Biochemist: The target is an alkaline proteinase inhibitor/outer membrane lipoprotein Omp19 domain-containing protein from Methylobacteriaceae.

Target sequence: MVATGRSSVVGSWNATDAAGSCKVSLSSTPSLDLYKASAAGCGNKDLAKVSAWDFRDGEVYLYQPGGTVTARLRQAGGGLEGALSKSGAQLSMAR

Starting minibinder: SPVERSKRRDARGLQRAEREHEALIAAGRLSGRQVNQGRQLLAFLRAAIASPSAIDREANHYRIQRWLRKMRNQ

Folding the sequences together gives this model.
């Protein structure tokens, strides 16, 4: 059972992938049926486009405009881990 | 094909969501903000229904079903 909910992942995260590190912010501000997110300084084009996020069954979904999923991230050791949907490459987020 | 079946399922779910939204509007059950937000969301999901990406389609299916559940509690 996941003890931490959506509010626990709200905030600024350091995202790391093969293209380097950047900042991804997960906001509690609603955006239609999702929540606002932003990305700054990302080398990966799909990460750079992240504009929204969702919390579903203990996982974080990152979205681009238009509903494209950039990544599905599981909670692991206080961080978030998963794969970039387009390339399959690893994405980690820590704070 | 599995892709075409998925798209038809989502099209049916979306059509149902649109009918429910219109029924709630006609019944006076939604605020003006809820009406506007519902219209924007349903148009957005309709545009996304044909995505070639399986993860996108699964995510859209989930969002359609979640919205339907939310509307039934109005």
């Amino acid at each position: 059972m996941v003890a931490t909910g959506r509010s626990s992942v709200v905030g600024s995260w350091n995202a790391t992938d093969a293209a380097g590190s950047c900042k991804v912010s997960l906001s509690s501000t609603p955006s239609l049926d999702l929540y606002k997110a932003s990305a700054a300084g990302c080398g990966n084009k799909d990460l750079a486009k992240v504009s929204a996020w969702d919390f579903r069954d203990g996982e974080v979904y990152l979205y681009q405009p238009g509903g494209t999923v950039t990544a599905r991230l599981r909670q692991a050791g206080g961080g978030l881990e998963g794969a970039l949907s387009k390339s399959g490459a690893q994405l980690s987020m820590a704070r | 094909s599995p892709v075409e079946r998925s798209k038809r399922r989502d099209a049916r779910g979306l059509q149902r969501a649109e009918r429910e939204h219109e029924a709630l509007i006609a019944a006076g059950r939604l605020s003006g903000r809820q009406v506007n937000q519902g219209r924007q969301l349903l148009a957005f999901l309709r545009a996304a229904i044909a995505s070639p990406s399986a993860i996108d389609r699964e995510a859209n299916h989930y969002r359609i079903q979640r919205w339907l559940r939310k509307m039934r509690n109005q």

All structures and binding outcomes here are computed predictions, not assay results.

The first round is R63T. Binder R63, on helix 3, forms a salt bridge with target D33 and packs against target L34. How well does the variant bind?

Structural biologist: Probably far less well. No reliable pose emerges, plausibly because threonine lacks arginine's reach and charge. The starting design remains the baseline.

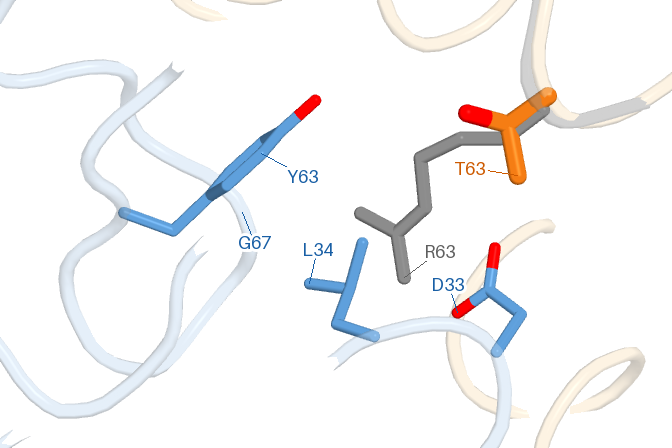
R63T overlaid on the baseline pose near target D33, L34 and Y63, with the old side chain gray, the new one orange and target residues blue. Each close-up shows one of several predicted models, with close polar atoms joined by dashes; the text counts only contacts that most of the models share.

Biochemist: On helix 2, binder L41 rests against target D33. How do you rate L41N?

Structural biologist: Most likely beneficial, and it becomes the baseline. N41 only grazes target D33, and binder R66 loses its salt bridge there. However, binder Q37 and F44 gain target L32, and binder A59 gains target Y61, suggesting a better fit nearby.

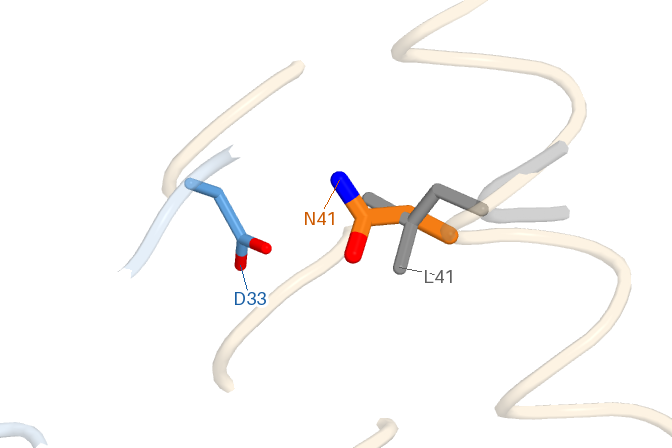
L41N beside target D33, with the old binder overlaid on the variant's pose.

Biochemist: Binder R33, also on helix 2, has no lasting target contact. Does R33E mature affinity?

Structural biologist: Predicted affinity stays about flat, so it is not kept. E33 makes no lasting contact either, which may explain why reversing the charge is tolerated. Binder I55 picks up target Y61 and R72 without evident benefit.

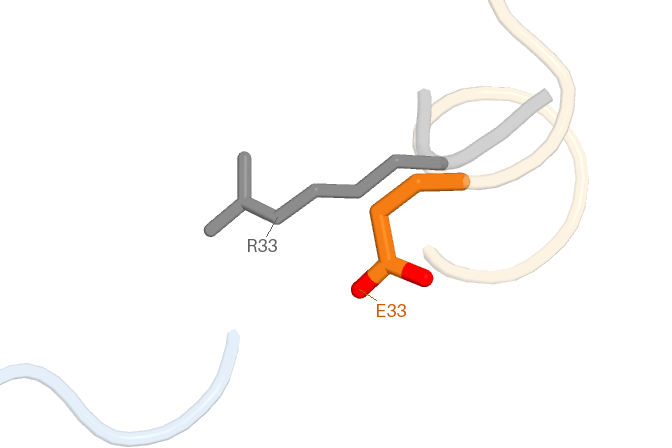
R33E, with no target residue near enough to draw.

Biochemist: Binder Q40 touches target L32, I55 touches target V69, and A59 touches target Y61 and Y63. Is Q40M+I55G+A59K favourable?

Structural biologist: It is predicted to be very unfavourable, with no dependable pose. Glycine removes a hydrophobic side chain and lysine may crowd the tyrosines, but their effects cannot be separated.

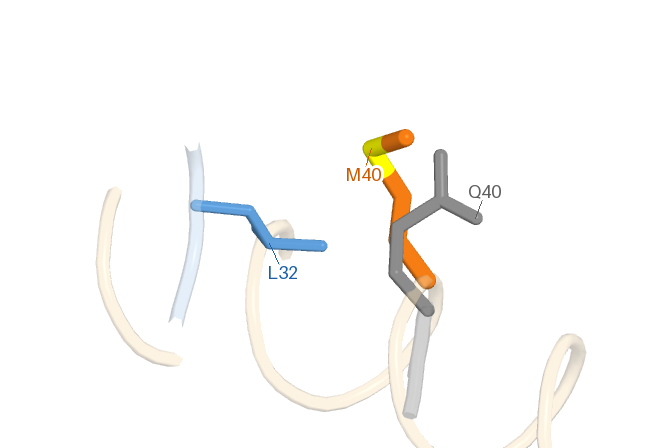
Q40M overlaid on the baseline pose beside target L32.

Biochemist: Q40Y+A59S+Y62F changes two of those positions plus binder Y62, which lies against target R56. Gain or loss?

Structural biologist: A large predicted loss, again without a trustworthy pose. Added bulk at 40, polarity at 59 or the missing hydroxyl at 62 could each contribute.

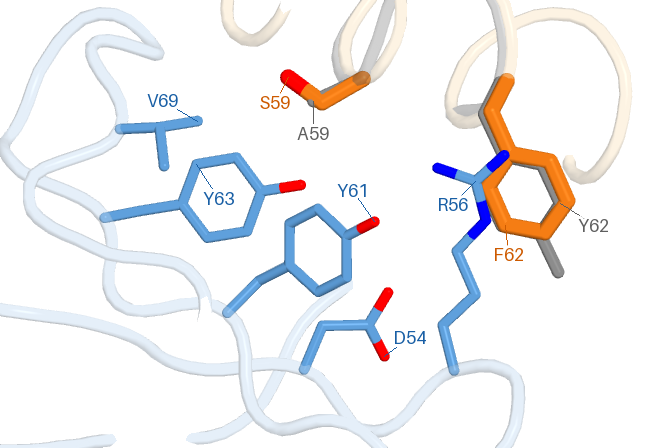
A59S+Y62F overlaid on the baseline pose near target R56, Y61 and Y63.

Biochemist: Binder H61, on helix 3, has no persistent target contact. Should H61N bind worse than the baseline?

Structural biologist: Yes, far worse in the prediction. N61 also stays off the target, while binder F44 loses target G67. The contacts hardly explain so large a drop.

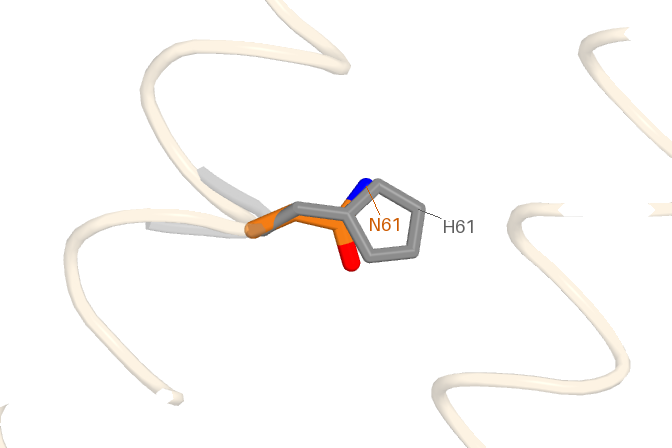
H61N, with no target residue within drawing range.

Biochemist: Y62Q replaces the binder ring lying against target R56. How well does that bind?

Structural biologist: Probably much less well. Q62 still touches target R56, but binder E58 loses its salt bridge to it. Binder N41 gains target L32 as Q37 loses it. The tyrosine may help position the arginine for pairing.

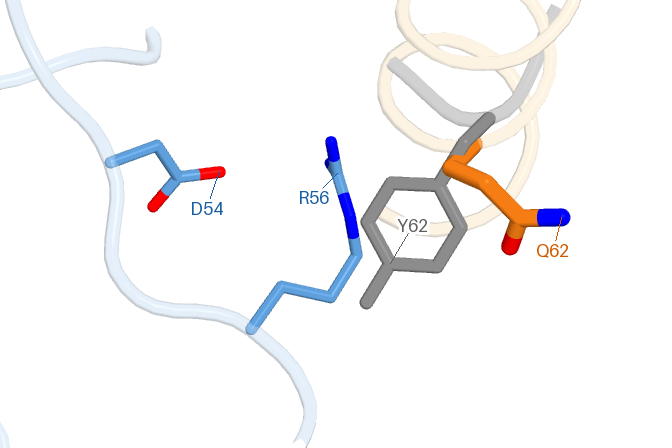
Y62Q near target D54 and R56.

Biochemist: Binder E58 and Y62 both engage target R56, while N60 hydrogen-bonds to the backbone of target G67. Your rating for E58Y+N60L+Y62W?

Structural biologist: Most likely very harmful. The pose changes: binder Y58 brushes target G66 and T68, L60 packs on target G66 with a backbone-to-backbone hydrogen bond, and W62 has no stable contact. Losing both grips on target R56 may be responsible.

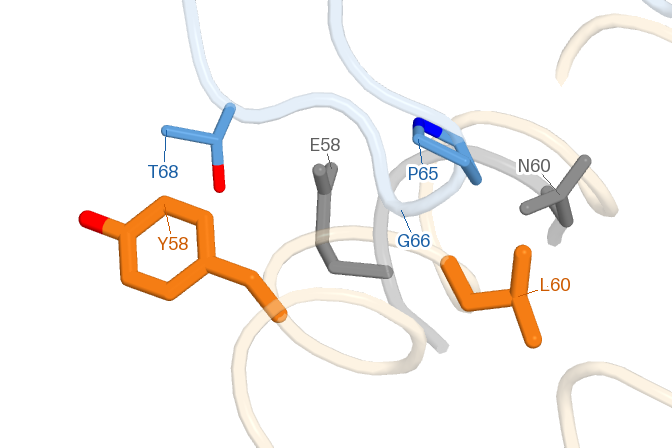
N60L+E58Y near target P65, G66 and T68, with the old binder overlaid on the variant's pose.

Biochemist: Binder A59 meets target Y61 and Y63, Y62 meets target R56, and R63 meets target D33, L34 and Y63. Would A59G+Y62L+R63Q mature affinity?

Structural biologist: No, predicted affinity erodes sharply, and no convincing pose appears. Removing a methyl, a ring and a charge together probably strips too much from helix 3.

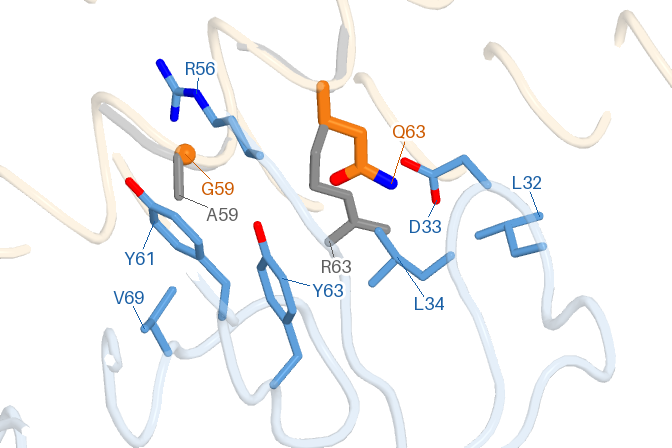
R63Q+A59G overlaid on the baseline pose near target D33, L34, Y61 and Y63.

Biochemist: Binder D56 packs against target T68 and hydrogen-bonds to the backbone of target V69. Q40 touches target L32, and Y62 target R56. Is Q40F+D56Q+Y62D favourable?

Structural biologist: Strongly unfavourable, by prediction. Binder F40 keeps target L32, Q56 bonds to the backbone of target G67 and V69, and D62 forms a salt bridge with target R56. But binder E58 loses its salt bridge and N60 its hydrogen bond, so the new interactions may merely displace better ones.

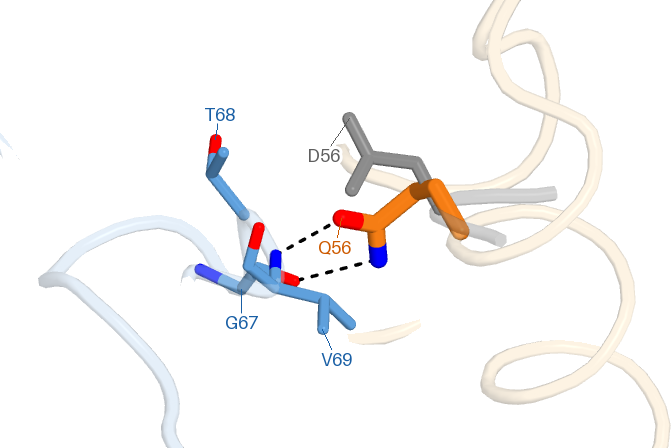
D56Q beside target G67, T68 and V69.

Biochemist: Binder E20 on helix 1 and P52 in a loop have no steady target contacts, and N41 grazes target D33. Is E20Q+N41L+P52D a gain or a loss?

Structural biologist: A predicted gain, and the new baseline. Restored L41 packs against target L32 and D33, and binder R66 regains its salt bridge to target D33, though A59 loses target Y61. Leucine cannot simply take the credit, since replacing it helped earlier. Binder Q20 and D52 stay off the target, so any contribution from them is presumably indirect.

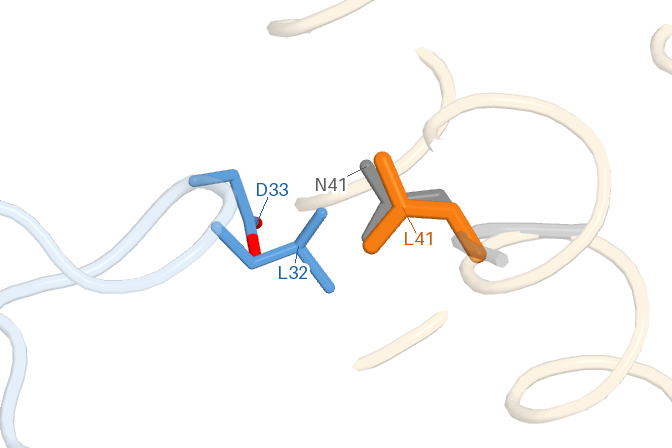
N41L beside target L32 and D33.

Biochemist: Binder N60 sits against target G67 and hydrogen-bonds to its backbone. Should N60R bind worse than the baseline?

Structural biologist: Yes, it is expected to be far worse. R60 holds no steady contact, and binder Q37 and L41 both lose target L32. Arginine is probably too long for this close backbone approach.

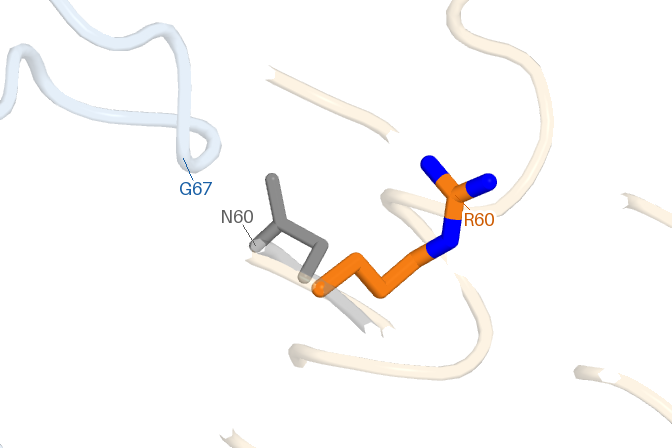
N60R near target G67.

Biochemist: Binder L41 covers target L32 and D33. How well does L41Y bind?

Structural biologist: Probably far less well. Y41 packs and hydrogen-bonds with target D33, but binder positions 37, 41 and 44 all lose target L32, and N60 loses its hydrogen bond. The ring seems too bulky where leucine and asparagine fit.

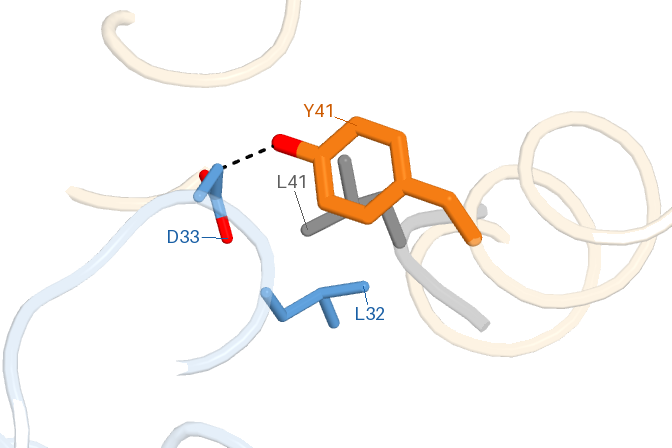
L41Y beside target L32 and D33.

Biochemist: How would you rate D56Y, given binder D56's packing on target T68 and its bond to the target V69 backbone?

Structural biologist: Most likely very damaging. Y56 packs against both, but the hydrogen bond disappears. Packing alone apparently cannot replace that short polar link.

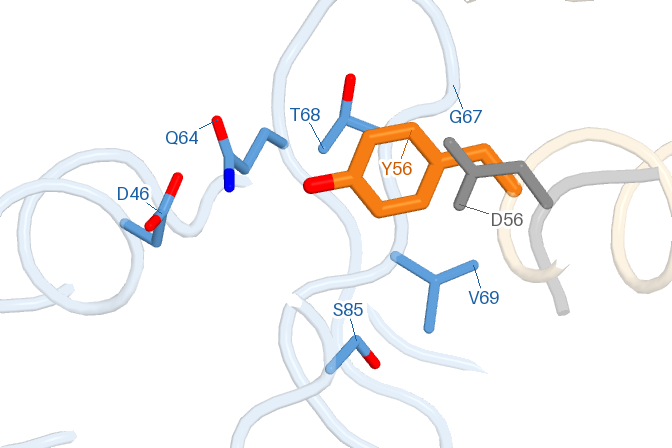
D56Y near target G67, T68 and V69.

Biochemist: Binder F44 packs against target L32, G66 and G67, while E58 and R63 pair with target R56 and D33, respectively. Does F44L+E58H+R63F mature affinity?

Structural biologist: No, modelled affinity falls steeply, with no credible pose. Removing two salt bridges is a plausible cause, though the smaller side chain at 44 may contribute.

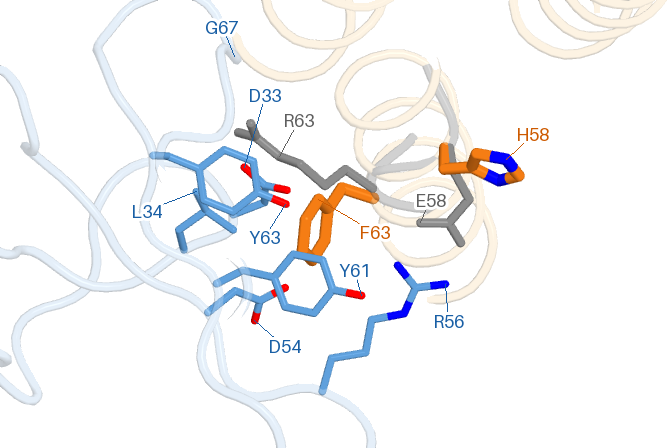
R63F+E58H overlaid on the baseline pose near target D33, L34 and R56.

Biochemist: F44I+I55K+R63M changes binder F44 and R63 again, plus I55, which rests on target V69. Is it favourable?

Structural biologist: It is predicted to be highly unfavourable, and the pose is unresolved. Methionine cannot form the salt bridge and lysine brings charge to a hydrophobic contact, but no mutation is isolated.

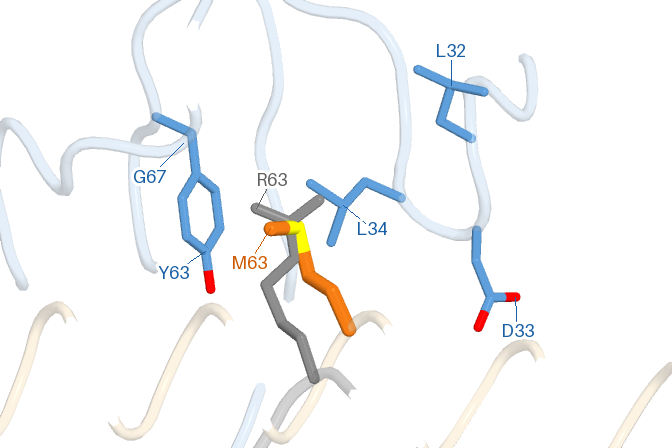
R63M near target D33, L34 and Y63.

Biochemist: Binder I55 and D56 hold target V69, and E58 pairs with target R56. Is I55V+D56F+E58D a gain or a loss?

Structural biologist: A large computed loss. Binder D58 keeps the salt bridge, V55 moves to target S85, and F56 packs against target V69, A71, R72 and S85. Positions 56 and 60 lose their hydrogen bonds and L41 loses target L32, which probably outweighs the added packing.

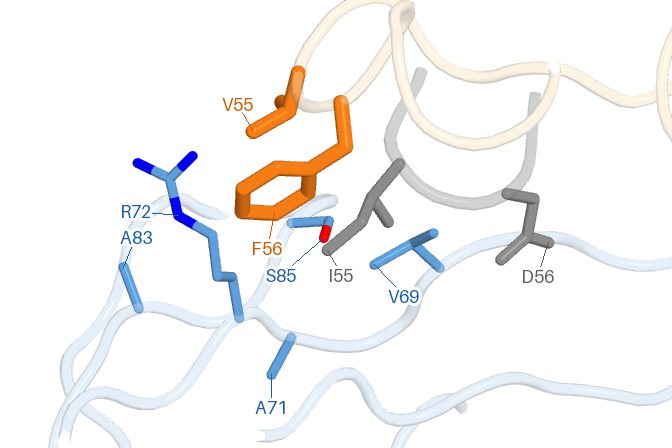
D56F+I55V near target V69, R72 and S85, with the old binder overlaid on the variant's pose.

Biochemist: Binder F44 spans target L32, G66 and G67, D56 holds target T68 and V69, and E58 pairs with target R56. Should F44M+D56L+E58K bind worse than the baseline?

Structural biologist: Yes, much worse by prediction. Binder M44 keeps only target G66, L56 only target T68, and K58 has no lasting contact. Lysine may be repelled by target R56, though all three positions lose interactions.

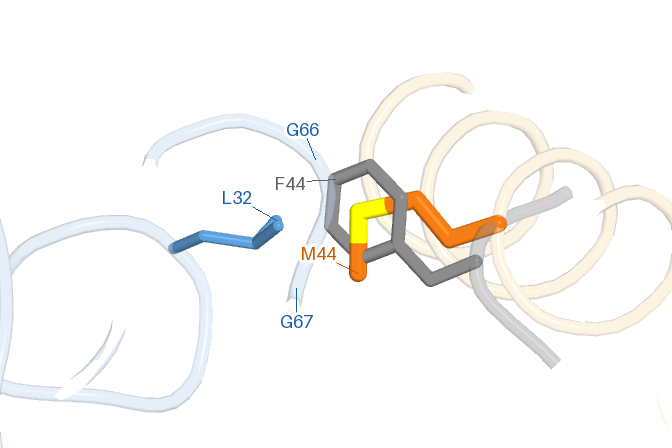
F44M near target L32, G66 and G67.

Biochemist: Which design is best overall?

Structural biologist: The baseline from E20Q+N41L+P52D: SPVERSKRRDARGLQRAERQHEALIAAGRLSGRQVNQGRQLLAFLRAAIASDSAIDREANHYRIQRWLRKMRNQ

Its interface is confidently modelled, and it is predicted to bind far better than the start. With leucine back at 41, it differs only by E20Q+P52D. Neither residue has a steady target contact, so the reason remains unclear.

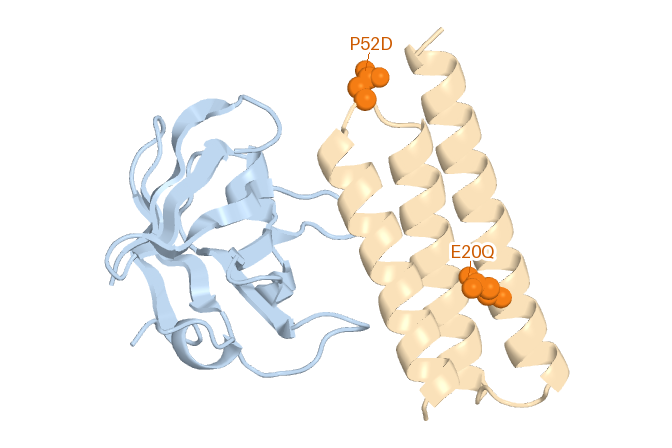
The final complex, with the target pale blue, the binder pale orange and side chains differing from the start as orange spheres.

Biochemist: What does this target want from a binder?

Structural biologist: The predictions favour complementary charges on helix 3: binder R63 and R66 at target D33, R66 also at target D54, and E58 at target R56, supported by Y62. They favour short polar D56 and N60 bonding to the target backbone at V69 and G67. Binder Q37, L41 and F44 cover target L32, though asparagine also suits 41. Hydrophobic I55 meets target V69, and small A59 meets target Y63.

Evidence for F44, I55, E58 and A59 comes only from combined mutations, and Q37 and R66 are never varied. The predictions favour keeping binder Q20, D52 and H61 despite their lack of contacts. They disfavour tyrosine at 41 or 56, arginine at 60, losing the tyrosine at 62 or the arginine at 63, and trading established polar links for extra packing.